# A nanobody against a bacterial pyrimidine/purine nucleoside phosphorylase

The binder covers a largely hydrophobic patch of strands and loops on a bacterial pyrimidine/purine nucleoside phosphorylase. All structures and binding outcomes here come from computation, not measurement.

Target: MLFSDGTKKTLGIILPGKYSFGTAEKEHMEILGGVLKTLLPGESEWRAFAEGQAFEVAANSRFECEAEGVCDYCCSYIAE

Starting nanobody: QVQLVESGGGVVQAGGSLRLSCAASGSLSEDDLVAWYRQAPGNVRRLVAAIRIADGEANYEDSVRGRFTISRDNAENTVSLQMNSLKPEDTAIYYCNVFRYYGGIVRYVVSWGQGTQVTVSS

Co-folded model of the target and the binder:
């Protein structure tokens, strides 16, 4: 749950579909498998993230995403 | 707090089949998603398949689609992974875990069990 450096991490699975998610804390999203198409706040173009790639979303924000197949990820919550 | 125990692994020749079982210590909720992962030696743990407990909707990683079938038995609190047409690259320790489903995205803190070894010989 919590790591020795105080970070909080969760694992998750994104089923095929389109989703909108809000953030309370800053999030670091690392894709572990599959592909996640993401529209980040303030951007006008979708970006695709695959295994080993990551993106960050600011605290108190919102991002859109779409998965064509099942996708899994590791999310780290970053206190600022 | 639901604990999951994996079983059913073994040694099989390429082209063969195995059926893995994931037994829950308590009742699975209709808000649950149960998933199988696998970890080959020297590699990271990878998602294989997931099933939504509420309606049985299944999703598969591309390399196993058409060969593996995930299914649920809510009365027995078990989830199974039927693995057909096995290949040497399917050799791994297989783990199951449970996630809470929230509209298509599932987040939780995960602890892993011991897993069940699957070895596919050519």
């Amino acid at each position: 749950m919590l790591f020795s450096d105080g970070t909080k991490k969760t694992l998750g699975i994104i089923l095929p579909g389109k989703y909108s998610f809000g953030t309370a804390e800053k999030e670091h999203m690392e894709i572990l498998g599959g592909v996640l198409k993401t529209l980040l706040p303030g951007e006008s173009e979708w970006r695709a993230f695959a295994e080993g790639q990551a993106f960050e979303v600011a605290a108190n924000s919102r991002f859109e995403c779409e998965a064509e197949g099942v996708c899994d990820y590791c999310c780290s919550y970053i206190a600022e | 707090q639901v604990q999951l125990v994996e079983s059913g692994g073994g040694v099989v020749q390429a082209g063969g089949s195995l059926r893995l079982s994931c037994a829950a210590s308590g009742s699975l909720s209709e808000d649950d998603l149960v998933a199988w992962y696998r970890q080959a030696p020297g590699n990271v743990r990878r998602l294989v398949a997931a099933i939504r407990i509420a309606d049985g909707e299944a999703n598969y990683e591309d390399s196993v689609r058409g060969r593996f079938t995930i299914s649920r038995d809510n009365a027995e609190n078990t989830v199974s992974l039927q693995m057909n047409s096995l290949k040497p690259e399917d050799t791994a320790i297989y783990y199951c875990n449970v996630f809470r489903y929230y509209g298509g995205i599932v987040r939780y803190v995960v602890s892993w069990g011991q897993g069940t070894q699957v070895t596919v010989s050519s």

Numbering is sequential along each chain, not an antibody scheme. Replacements always name binder residues, and the residues they contact belong to the target.

## The CDR3 strand and its neighbors

Binder L33 packs against target I13 and L15, G104 forms a backbone hydrogen bond with L15, and R107 makes a salt bridge with E27 and hydrogen bonds with Y73 and Y77. Would L33->W/G104->N/R107->I be an affinity-maturing change?

Prediction: No, it erodes affinity. No reliable pose emerges. Crowding or lost polar contacts could be responsible, but this step cannot separate them.

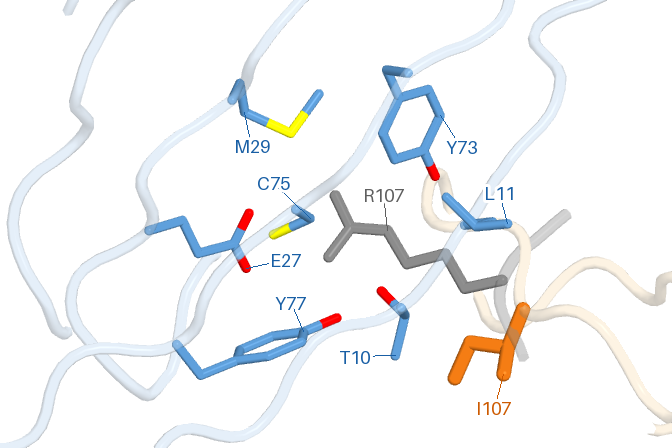
R107->I, overlaid on the earlier pose near target E27, Y73 and Y77, with the old side chain gray, the new one orange and target residues blue. Only one of the repeated predictions is pictured each time, with dashes for its possible hydrogen bonds; a bond that most other predictions lack is treated as absent in the text.

Binder V106 and Y108 pair backbones with target I13 and L11, and V106's backbone also bonds to Y73. Should V106->A/Y108->L bind worse than the running best?

Prediction: No, it should bind better, and it becomes the running best. Both pairings survive and L108 now packs against L11, perhaps because leucine fits that nonpolar neighbor well. Binder Y37 gains a hydrogen bond to D72, while the bonds to Y73 and R107's salt bridge disappear.

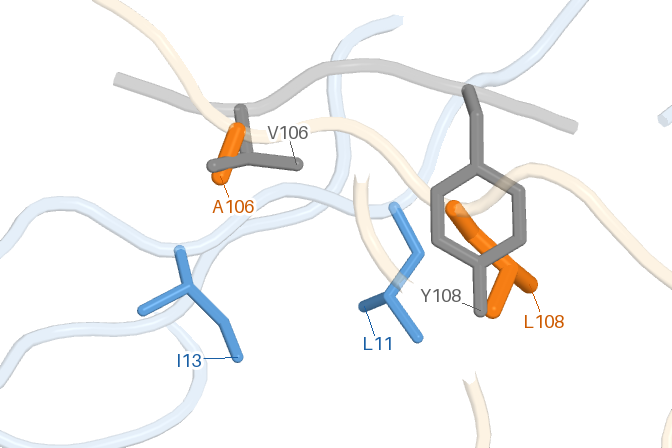
V106->A/Y108->L beside target L11 and I13.

## The face over target L11 to L15

Binder L33 rests on target I13 and L15, A35 grazes I13, and F99 covers L11, G12 and I13. What would you anticipate from L33->F/A35->V/F99->L?

Prediction: A steep decline in binding. The complex has no dependable pose. All three residues stay hydrophobic, suggesting that shape matters around I13.

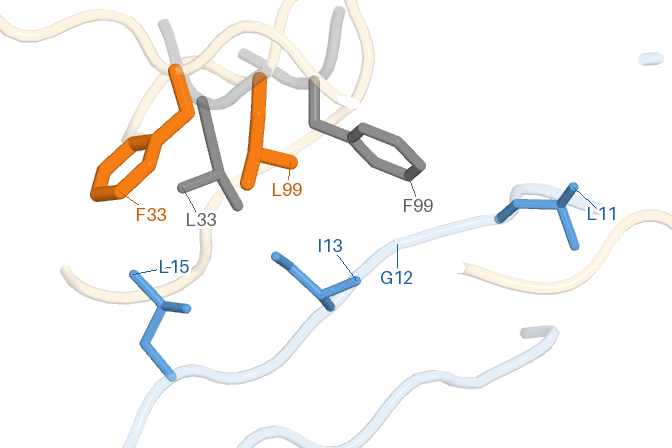
F99->L and L33->F with target L11, G12, I13 and L15.

Does A35->R/F99->V, changing that light touch on I13 and the ring over L11 to I13, reduce the binder's hold?

Prediction: Yes, the hold is greatly reduced. The binder cannot be placed with confidence. Arginine may force a long, charged chain into a nonpolar spot, and valine may leave a gap.

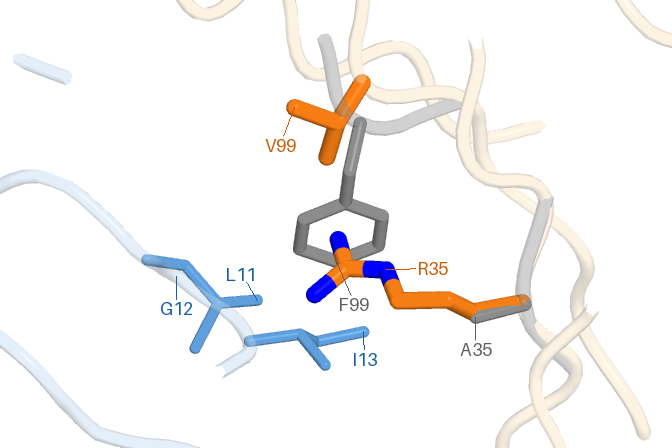
F99->V/A35->R overlaid on the earlier pose near target L11, G12 and I13.

Binder R52, in CDR2, only brushes target L15. Would R52->W mature affinity?

Prediction: No, it erodes affinity sharply. This single replacement leaves no trustworthy pose, possibly because a broad, rigid ring cannot fit where a flexible arginine can.

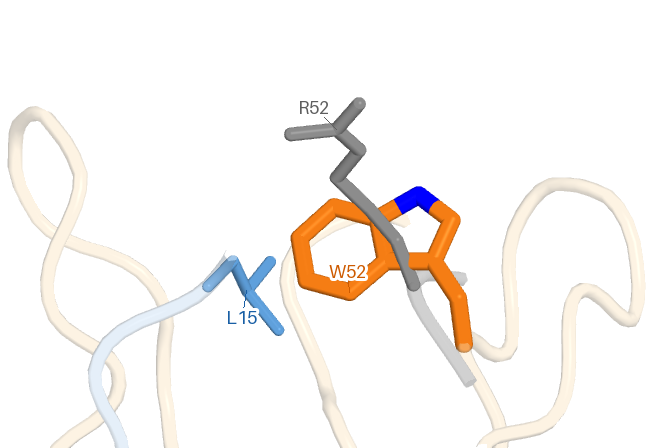
R52->W near target L15.

Binder Y101 now has only slight contact with L15. Should Y101->L bind worse than the running best?

Prediction: No, it should bind better, and it is carried forward. Leucine also just grazes L15, so the benefit may be indirect. Binder Y37 trades its D72 bond for packing on I13, L47's backbone bonds to D72, and I105 regains I14, while F99 loses L11 and G12.

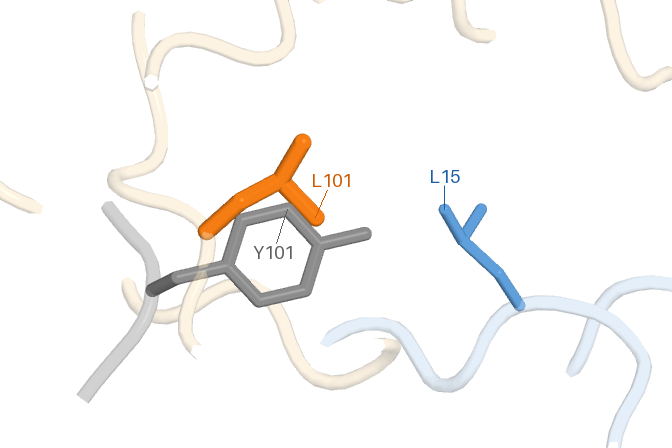
Y101->L near target L15.

Binder A35 sits at the edge of I13, and L108 now lightly touches M1 and L11. What would you expect from A35->L/L108->Y?

Prediction: A large decline in binding, with no credible pose. The starting design accommodates Y108, so crowding at position 35 is the likelier cause, though it is not tested alone.

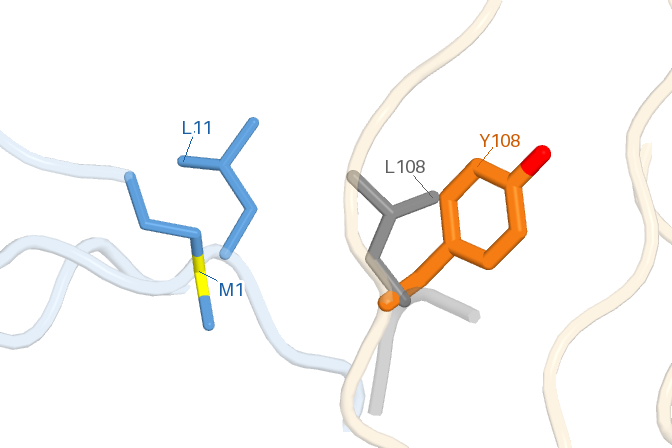
L108->Y near target M1 and L11.

Binder F99 packs against I13, and A106 pairs with that residue's backbone. Does F99->D/A106->W loosen the hold?

Prediction: Yes, the hold is much weaker. No convincing pose is found. Burying aspartate against isoleucine is probably costly, and tryptophan may obstruct the strand pairing.

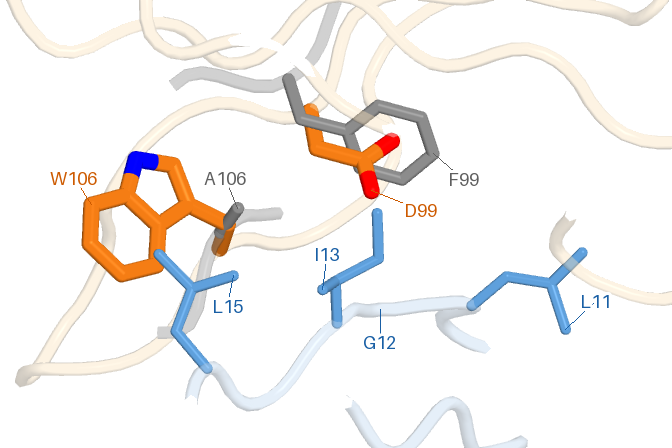
A106->W/F99->D with target L11, G12, I13 and L15.

## Around target T10 to G12

Binder E30 has no lasting target contact, and R107 now only skims L11 and Y73. Would E30->D/R107->E count as affinity-maturing?

Prediction: Yes, it matures affinity and becomes the running best. D30 stays clear of the target, while E107 packs against T10. Binder Y37 returns from I13 to D72, L47 loses its backbone bond, and F99 regains L11. Arginine's charge appears dispensable at 107, though neither replacement is isolated.

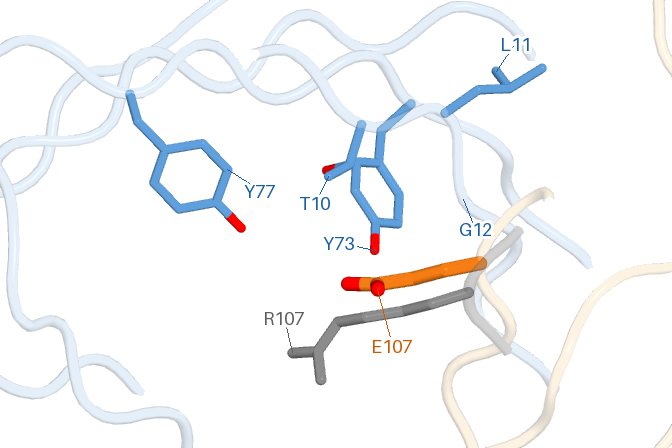
R107->E among target T10, L11, G12, Y73 and Y77.

Binder F99 spans L11 to I13, and E107 leans on T10. Should F99->W/E107->L bind worse than the running best?

Prediction: Yes, it should bind worse. Tryptophan covers the same residues, but L107 leaves T10 and only grazes L11, G12 and Y73. Binder L108 loses its backbone bond and packing with L11, a loss that may outweigh L101's new packing on L15.

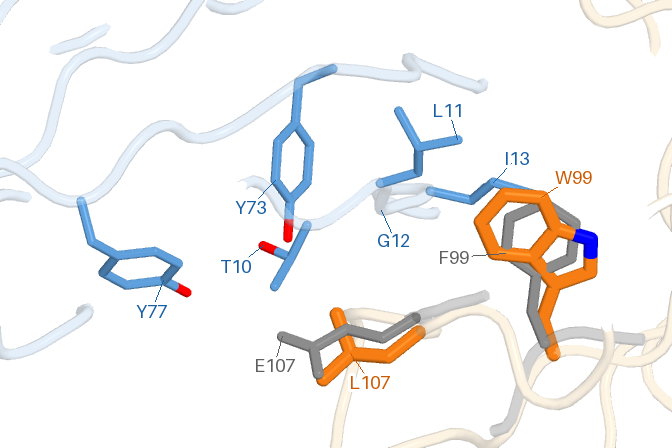
F99->W/E107->L with target T10, L11, G12, I13 and Y73.

Binder R52 brushes L15, and F99 lies across L11 to I13. How would you expect R52->Y/F99->Y to affect binding?

Prediction: A pronounced decline. Y52 finds no stable contact, Y99 keeps G12 and I13 but loses L11, and binder Y37 stops packing against D72. Either another ring at 52 or a hydroxyl on the nonpolar patch could be the trouble.

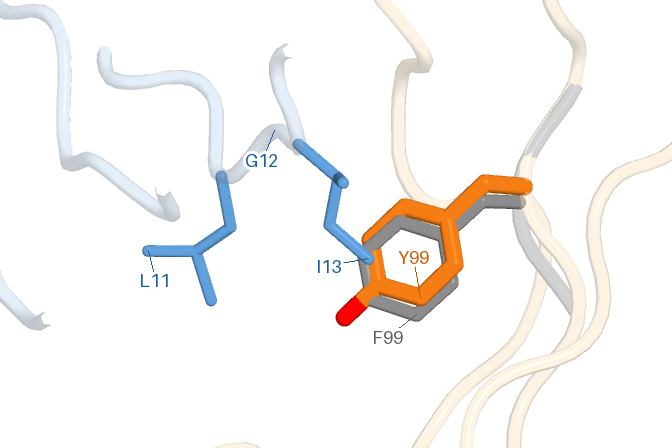
F99->Y over target L11, G12 and I13.

## The target's P16 loop and the periphery

Binder L33 contacts I13 and L15, while N59 sits against P16 and V70. Does L33->V/N59->A reduce the hold?

Prediction: Yes, the hold is far weaker. A59 keeps both partners, but V33 loses I13 and hardly reaches L15. Binder R52 settles against L15, while G104's backbone bond to it and Y37's packing on D72 vanish. Valine may be too short to support this region.

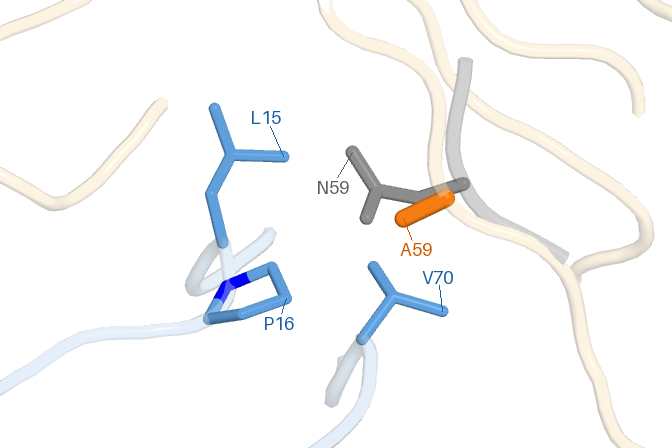
N59->A near target L15, P16 and V70.

Binder D32, V109 and V110 make no persistent target contact in the running best. Would D32->L/V109->M/V110->G mature affinity?

Prediction: Yes, it matures affinity, and all three are carried forward. None of the new residues engages the target steadily, and binder Y37 loses its packing on D72. The contacts do not explain the gain.

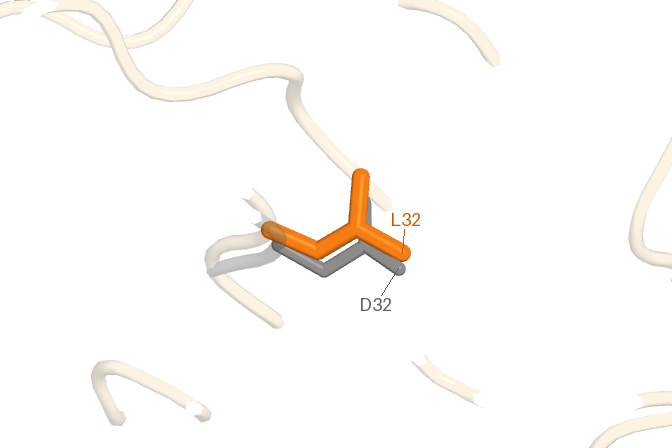
Binder D32->L, with no target residue near enough to draw.

Binder L33 packs against I13 and L15, R52 grazes L15, and F99 covers L11 to I13. Should L33->H/R52->I/F99->Y bind worse than the running best?

Prediction: Yes, it should bind far worse. H33 and Y99 both lose steady contact, and binder Y37 loses its D72 bond. I52 packs against L15, binder R46 reaches target L32, and L47's backbone bonds to D72, but these apparently cannot offset more polar residues over the hydrophobic center.

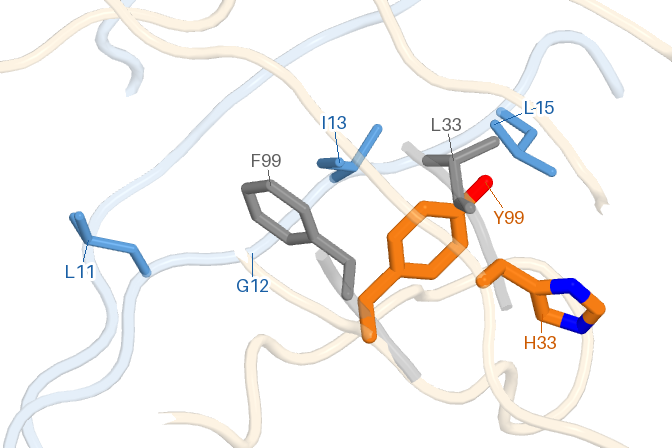
F99->Y and L33->H with target L11, G12, I13 and L15.

## Along target I13 to F21

Binder G104 and A106 form backbone hydrogen bonds with L15 and I13. What would you anticipate from G104->I/A106->N?

Prediction: A severe decline in binding. Neither new residue keeps a stable contact, and binder I105 loses I14. Larger side chains may prevent the close approach these backbones need.

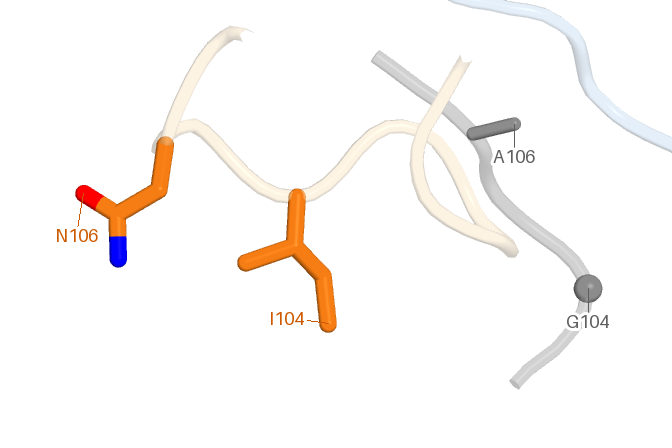
A106->N/G104->I, with the old binder overlaid on the new pose and no target residue near enough to draw.

Binder N59 touches P16 and V70, I105 nestles against I14, Y19 and F21, and L108 pairs and packs with L11. Does N59->D/I105->F/L108->W weaken the hold?

Prediction: Yes, the hold is reduced. D59 keeps its partners, F105 exchanges Y19 for C65 and Y73, and W108 adds M1. Binder R52 packs against L15, but Y37 loses its D72 bond. The larger rings may reach farther while fitting less well.

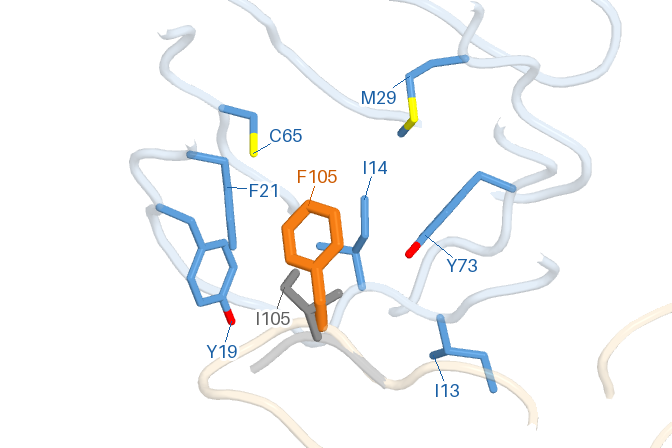
I105->F among target I14, Y19, F21, C65 and Y73.

Binder R52 still makes only glancing contact with L15. Would R52->A be affinity-maturing?

Prediction: No, affinity stays about flat, and the running best is unchanged. A52 has no steady contact, and binder L33 loses its packing on I13. Arginine seems to contribute little, which fits the idea that tryptophan's problem here is bulk.

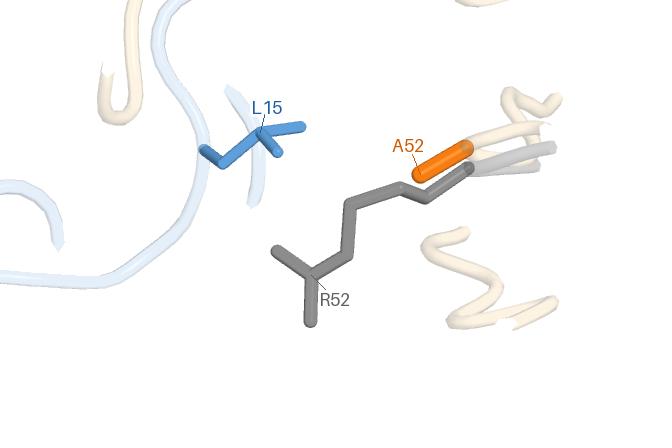
R52->A near target L15.

## What this target wants from a binder

The best design carries E30->D/D32->L/Y101->L/V106->A/R107->E/Y108->L/V109->M/V110->G. It is predicted to bind far better than the start, with a confidently modelled interface.

Final nanobody: QVQLVESGGGVVQAGGSLRLSCAASGSLSDDLLVAWYRQAPGNVRRLVAAIRIADGEANYEDSVRGRFTISRDNAENTVSLQMNSLKPEDTAIYYCNVFRLYGGIAELMGSWGQGTQVTVSS

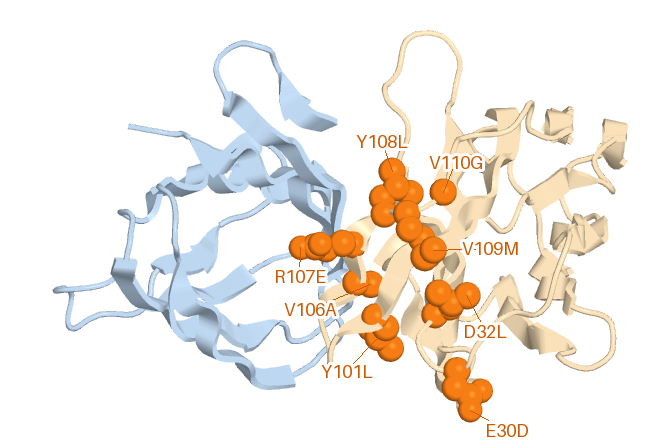
The final complex, with the target pale blue, the binder pale orange and side chains that differ from the start as orange spheres.

The predictions favor a CDR3 strand whose backbone pairs with target L15, I13 and L11, using glycine at binder 104, a small residue at 106 and leucine at 108. Around it they favor fitted nonpolar side chains: binder L33 on I13 and L15, F99 across L11 to I13, and I105 against I14, Y19 and F21. Leucine is preferred to tyrosine at 101, and 107 needs no positive charge.

The modelled interface also uses binder Y37 to hydrogen-bond with target D72, R46 to form a salt bridge with E51, L47 to pack against I13, V70 and D72, and N59 to cover P16 and V70. The first three are never varied.

The predictions disfavor tryptophan at binder 52. With less certainty, since these replacements come only in combinations, they also disfavor enlarging A35, G104 or A106, and replacing L33 or F99, whether with larger, smaller or more polar residues.